Scientist: The target is a Bacteroidota NADH-quinone oxidoreductase, possibly just one domain: MLNRQELTDIIRAIEPEAQFPEGTQLIEVVVPSEKLFALVEKLKSEPTTAFDYLVDETAVDFLTHMTMVYHLDSTKYRHLIVLKTMLTDRETPAIDSLTSLYPTAEFFEREVFDLFGIRFNNHPNLKRLYMEDDYGYPLRKDFRDEINIIER

The starting binder is a nanobody: QVQLQESGGGLVQAGGSLRLSCAASGRTFSIKSMGWFRQAPGKEREFVTAIFALSGGTNYADSVKGRFTISRDNAKNTAYLQMNSLKPEDTAVYYCAGRVILRGGDLVSSLYWGQGTQVTVSS

The two are predicted to dock like this:
Amino acid sequence: MLNRQELTDIIRAIEPEAQFPEGTQLIEVVVPSEKLFALVEKLKSEPTTAFDYLVDETAVDFLTHMTMVYHLDSTKYRHLIVLKTMLTDRETPAIDSLTSLYPTAEFFEREVFDLFGIRFNNHPNLKRLYMEDDYGYPLRKDFRDEINIIER
Amino acid sequence: QVQLQESGGGLVQAGGSLRLSCAASGRTFSIKSMGWFRQAPGKEREFVTAIFALSGGTNYADSVKGRFTISRDNAKNTAYLQMNSLKPEDTAVYYCAGRVILRGGDLVSSLYWGQGTQVTVSS
């Protein structure tokens, strides 16, 4: 297992714009949304990182922006990291799909789309999972009716 | 902290049935969805089915539609997977997953995984 400094050095060499917030339990990596796919692709294919396991792909709504959150691990090295990227366009939030890299992303991204309304470019079958087409996005922070029903 | 515990796996002949259970426990959480994934040796983990807690809306992978049924007991925070007409291709470790919202002022969701239960379908 690479230590925190070794792993962050490798990631920074791949993506110089990566930021590494301090004081976190897991290594957190923040990148511009347009750089996310290329970084993940290299982290998966690079033998020293070998991030072959997408543990989770989800989102958080902070009202001013949404943040995509990815938990990536290596079944070989067991060095779990958290990748984050901000989506500043709340009207048409979008990011490139990871379905070409991880089969489980197909489900995770449909779930995020269904619950937050974030679209995923190049997703082979992006449609709602649980909700009717006209229903709102229940995990958005400003969704009143769905939040009230769920939180009951 | 949320914990998921699967049960009900085992060995069964082709054409047979099994029922898996996944019980969620812990403090200060709301489960929004529960589901099942599976992983056969040498293959990547794949989606099987999921259910949204309040609406009861479900989704199934094409490979299991008509044979598998997910249900949930909201009072027990438990999901069930009824597997009928089992095929050798269904042999895998079956993992429960739960999408949980933790209390804390933000609608931050986290995915929790169980440890897995082996299902083996012999011909």

With each chain numbered sequentially, how does it sit?

Colleague: Every structure and outcome here is computed, with no assay behind it. The binder's framework and CDR2 cover target Phe107 and Tyr130, while CDR3 reaches a neighbouring strand and forms salt bridges with target Asp56, Glu111 and Lys141.

Scientist: Does N59F in CDR2 push predicted affinity up or down?

Colleague: Down. Binder Asn59 rests against target Leu129, whereas the phenylalanine variant has no reliable pose. A bulky, nonpolar ring may fit poorly there.

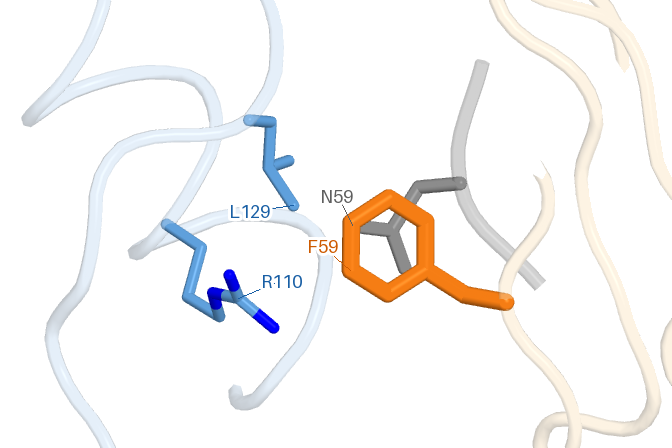
N59F near target Arg110 and Leu129, with the old side chain gray, the new one orange and target residues blue. These views use one predicted model apiece and draw its polar contacts as dashes; a bond that most other predictions lack is treated as absent in the text.

Scientist: How would you describe the impact of K32Y in CDR1?

Colleague: Positive, the predictions say. Binder Lys32 only grazes target Ile150, but tyrosine packs against both Ile150 and Leu139, whose greasy side chains probably suit a ring. Although binder Val108 loses target Val60, this becomes the working design.

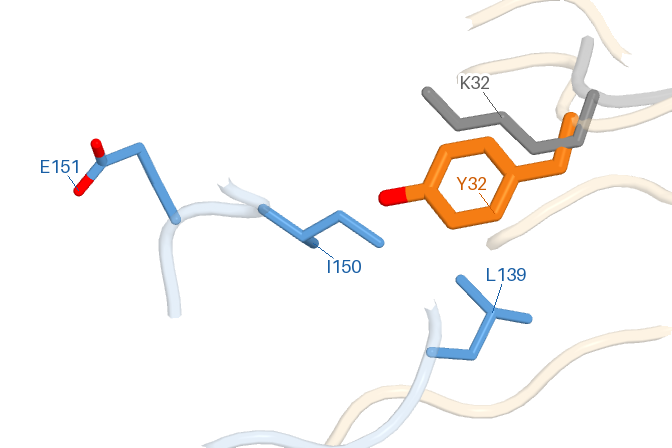
K32Y with target Leu139, Ile150 and Glu151.

Scientist: Claim: L111T in CDR3 makes a better binder than the working design. Agree or disagree?

Colleague: Disagree; it's predicted to bind far worse. Binder Leu111 packs against target Asp56 and Phe108, and its backbone hydrogen-bonds to Asp56. With threonine, no convincing pose emerges, perhaps because the shorter, more polar side chain cannot cover Phe108.

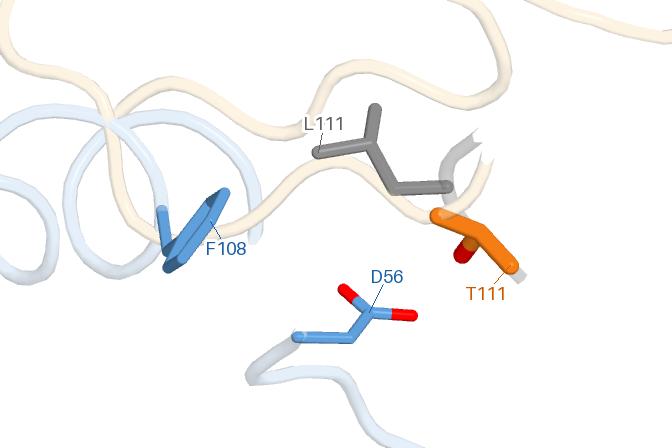
L111T laid onto the earlier design's pose, with target Asp56 and Phe108.

Scientist: Which way does F52E in CDR2 move affinity?

Colleague: Sharply up, as modelled, so it joins the working design. Binder Phe52 touches target Leu115, Tyr130 and Met131; glutamate keeps only Tyr130. Binder Tyr32 trades target Leu139 for Tyr130, binder Phe37 gains target Phe108, and binder Glu44 forms a salt bridge with target Lys44. Meanwhile, binder Ser33 and Ala50 lose target Glu111 and Tyr130, respectively. Removing the ring may let the interface settle better, though the contacts don't fully explain the gain.

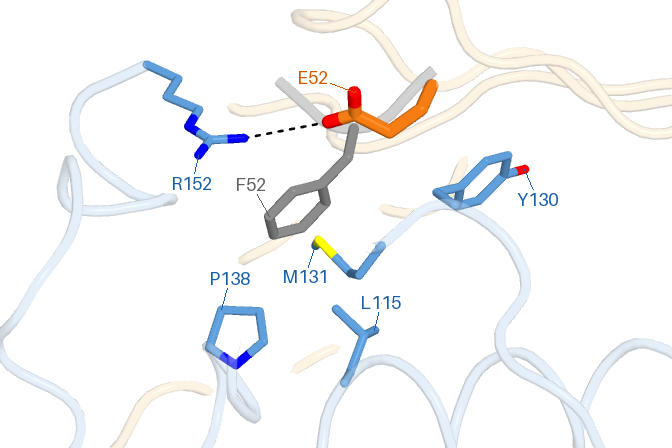
F52E with target Leu115, Tyr130, Met131, Pro138 and Arg152.

Scientist: What is the effect of L102R in CDR3?

Colleague: Negligible, by prediction. Binder Leu102 has no stable contact, and arginine merely brushes target Glu151, apparently too lightly for the opposite charges to matter. Leucine stays.

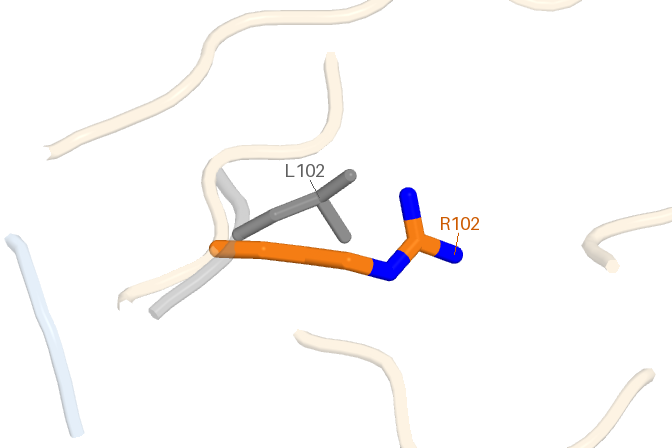
L102R, with no target residue close enough to draw.

Scientist: Suppose I say A50I in CDR2 improves binding. Do you agree?

Colleague: No, it's expected to bind far worse. Binder Ala50 sits against target Phe107. Isoleucine keeps that contact and adds target Tyr130, to which binder Ser33 now hydrogen-bonds. Those additions don't explain the drop, but a branched side chain may crowd a tight spot.

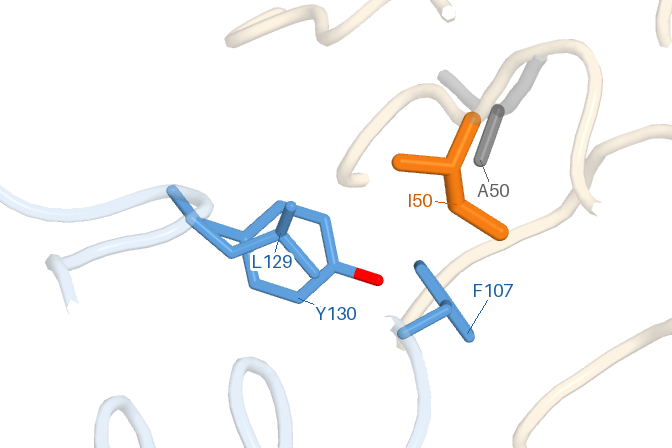
A50I with target Phe107, Leu129 and Tyr130.

Scientist: With Glu52 now in the binder, does L111T raise or lower affinity?

Colleague: It lowers predicted affinity greatly. Leucine still holds target Asp56 and Phe108, and threonine again leaves the pose uncertain. The repeat suggests that this leucine is an anchor in either background.

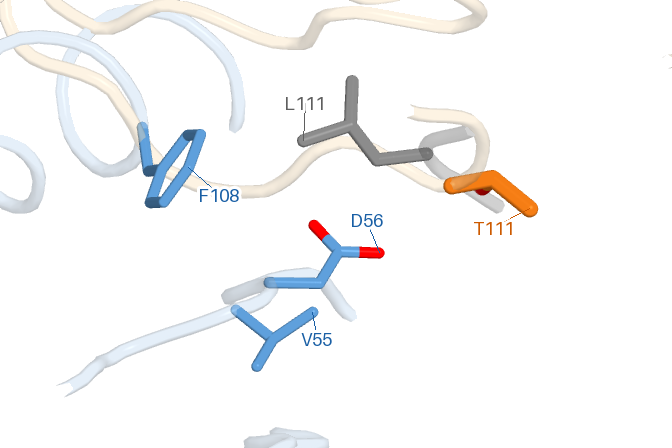
L111T laid onto the earlier design's pose, with target Val55, Asp56 and Phe108.

Scientist: How would you rate N59R?

Colleague: Strongly negative in the prediction. Arginine keeps asparagine's contact with target Leu129 but also presses against target Arg110, where the positive charges probably repel. Binder Ser33 regains its hydrogen bond to target Glu111, while binder Asp106 loses target Phe62. Taken with phenylalanine, this suggests the site prefers something small and neutral.

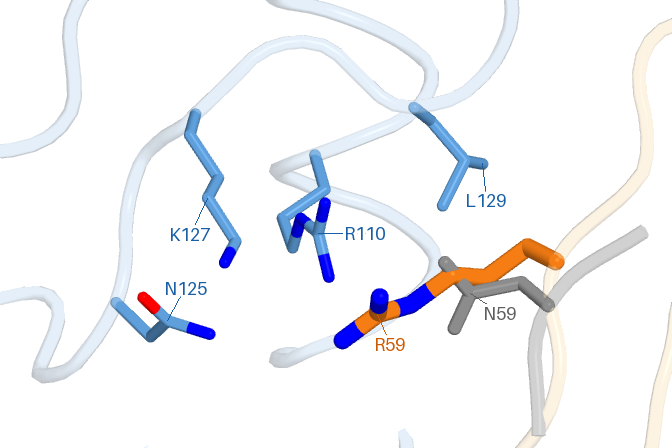
N59R with target Arg110, Asn125, Lys127 and Leu129.

Scientist: Claim: G105D and L107I together, both in CDR3, beat the working design. Agreed?

Colleague: Agreed, the pair is predicted to bind better, and both carry forward. Binder Gly105 scarcely meets target Lys141, whereas Asp105 hydrogen-bonds to it through the backbone. Binder Ile107 packs against target Leu139, as leucine does. Replacing flexible glycine might steady the loop, but this round cannot assign credit to either mutation.

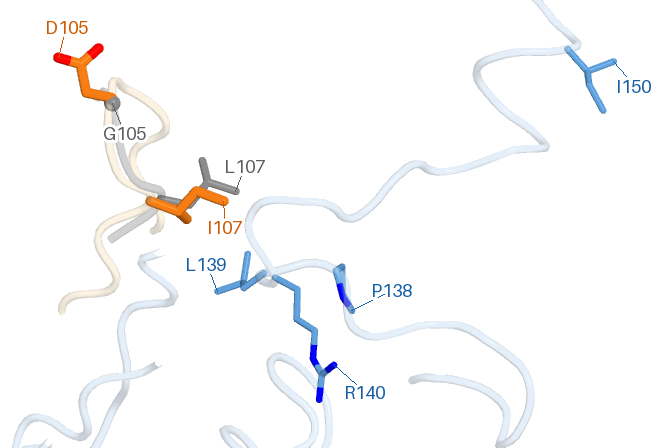
G105D and L107I with target Pro138, Leu139, Arg140 and Ile150.

Scientist: Does A50K send affinity up or down?

Colleague: Down, as computed. Like alanine, lysine touches target Phe107, and it adds a salt bridge to target Glu111. However, binder Phe37 loses Phe107, and binder Asn59 loses a hydrogen bond to target Arg110. As with isoleucine, the extra bulk may cost more than a new contact repays.

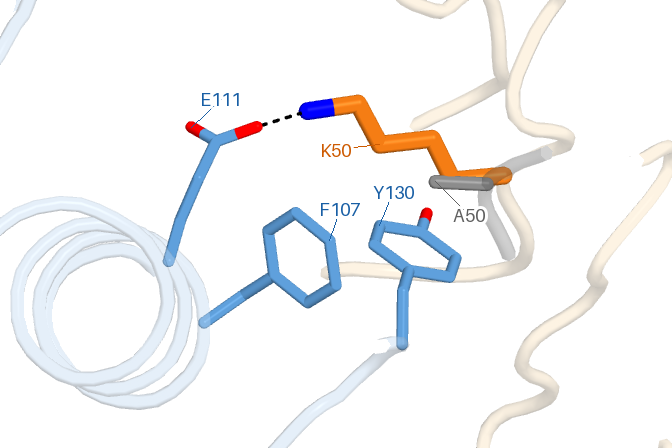
A50K with target Phe107, Glu111 and Tyr130.

Scientist: What impact does G57S in CDR2 have?

Colleague: Very little is predicted. Binder Gly57 skims target Tyr130. Serine packs against it, as binder Ser33 now does, and binder Tyr32 picks up target Ile150. There seems to be room for serine but no benefit, so glycine stays.

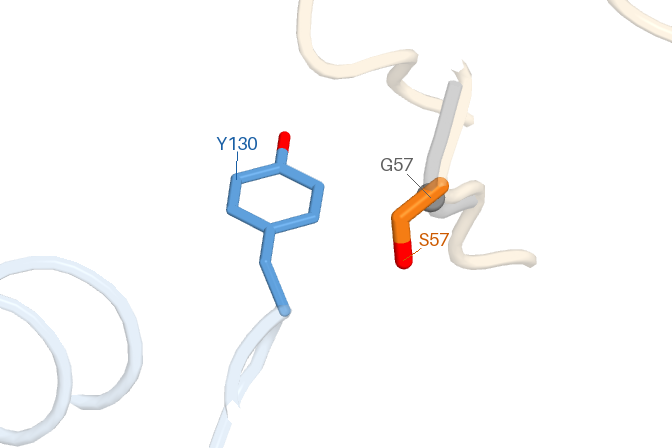
G57S with target Tyr130.

Scientist: Would you agree that D105E makes a better binder?

Colleague: No, predicted binding is about equal. Both acids make the backbone hydrogen bond to target Lys141, which plausibly makes side-chain length unimportant. The working design keeps aspartate.

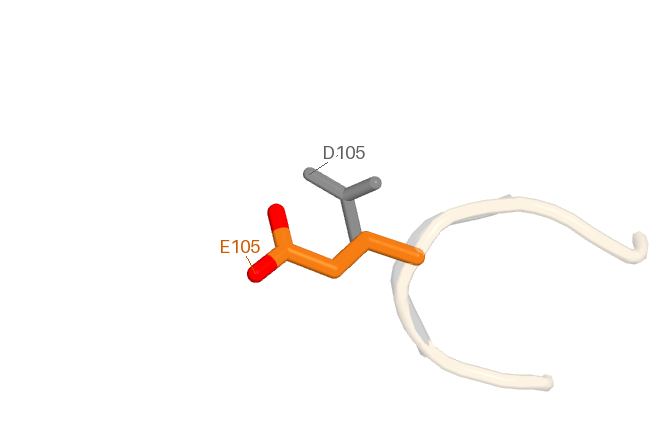
D105E, with no target residue near enough to draw.

Scientist: Is affinity higher or lower with S109R in CDR3?

Colleague: Much lower, according to the prediction. Binder Ser109 hydrogen-bonds to target Thr58, while arginine finds no lasting partner and the pose shifts. Binder Ile101, Asp105 and Asp106 lose contacts with target Leu139, Lys141 and Phe62, respectively. Arginine is probably too long for this spot and dislodges the loop.

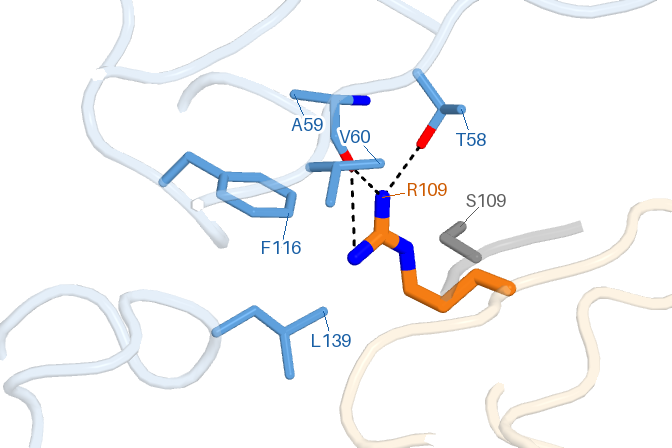
S109R with target Thr58, Ala59, Val60, Phe116 and Leu139.

Scientist: How would you describe the effect of R99H in CDR3?

Colleague: Very negative, the modelling suggests. Binder Arg99 forms salt bridges with target Asp56 and Glu111, and the histidine variant settles into no dependable pose. Being shorter and mostly uncharged, histidine probably cannot span those acids.

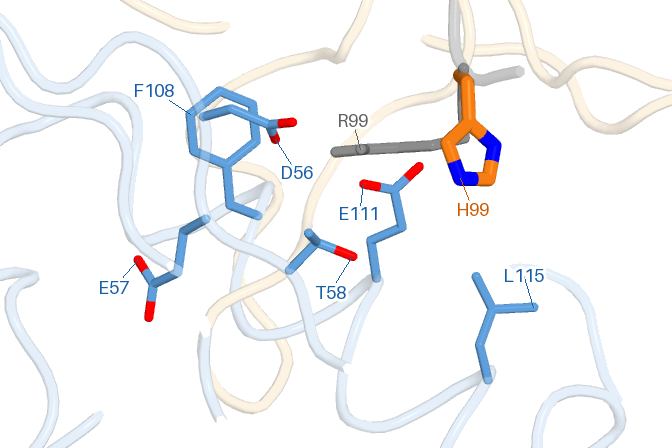
R99H laid onto the earlier design's pose, with target Asp56, Glu57, Thr58, Phe108, Glu111 and Leu115.

Scientist: Claim: I101V in CDR3 improves on the working design. Agree or disagree?

Colleague: Disagree; the two are predicted to bind about equally. Both side chains pack against target Leu139, so isoleucine's extra carbon seems dispensable. The working design is unchanged.

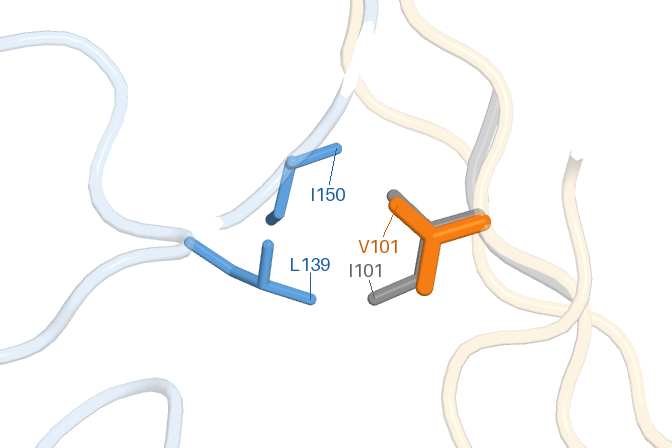
I101V with target Leu139 and Ile150.

Scientist: Which design comes out best overall?

Colleague: The one carrying K32Y, F52E, G105D and L107I. It has a confidently modelled interface and is predicted to bind far better than the start. Its sequence is: QVQLQESGGGLVQAGGSLRLSCAASGRTFSIYSMGWFRQAPGKEREFVTAIEALSGGTNYADSVKGRFTISRDNAKNTAYLQMNSLKPEDTAVYYCAGRVILRGDDIVSSLYWGQGTQVTVSS

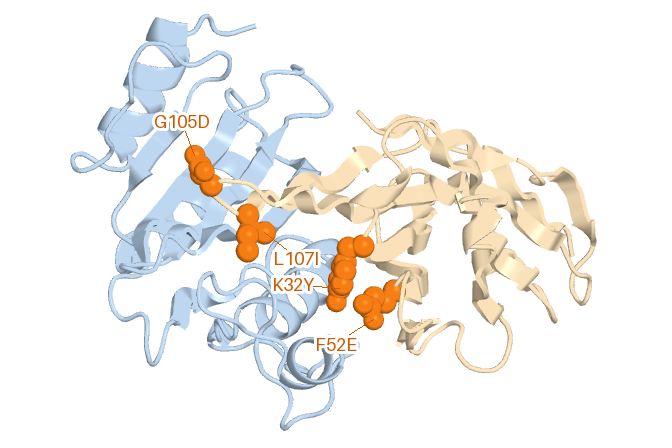
The whole final complex, with the target pale blue, the binder pale orange and side chains that differ from the start as orange spheres.

Scientist: So what does this target want from a binder?

Colleague: The predictions favor a CDR3 anchored by Arg99 between target Asp56 and Glu111, hydrophobic Leu111 against target Phe108, and small, polar Ser109 at target Thr58. Binder Phe37 and Phe47 cover target Phe107, and binder Glu44 and Asp106 pair with target Lys44 and Lys141, though no round varies those positions.

Beside target Tyr130, they favor tyrosine at binder position 32 and glutamate over phenylalanine at 52. They also favor the binder's Asp105 and Ile107 as a pair, and tolerate the substitutions tried at 57, 101, 102 and 105. They argue against enlarging binder Ala50, Asn59 or Ser109, shortening binder Arg99 or Leu111, and placing positive charge beside target Arg110.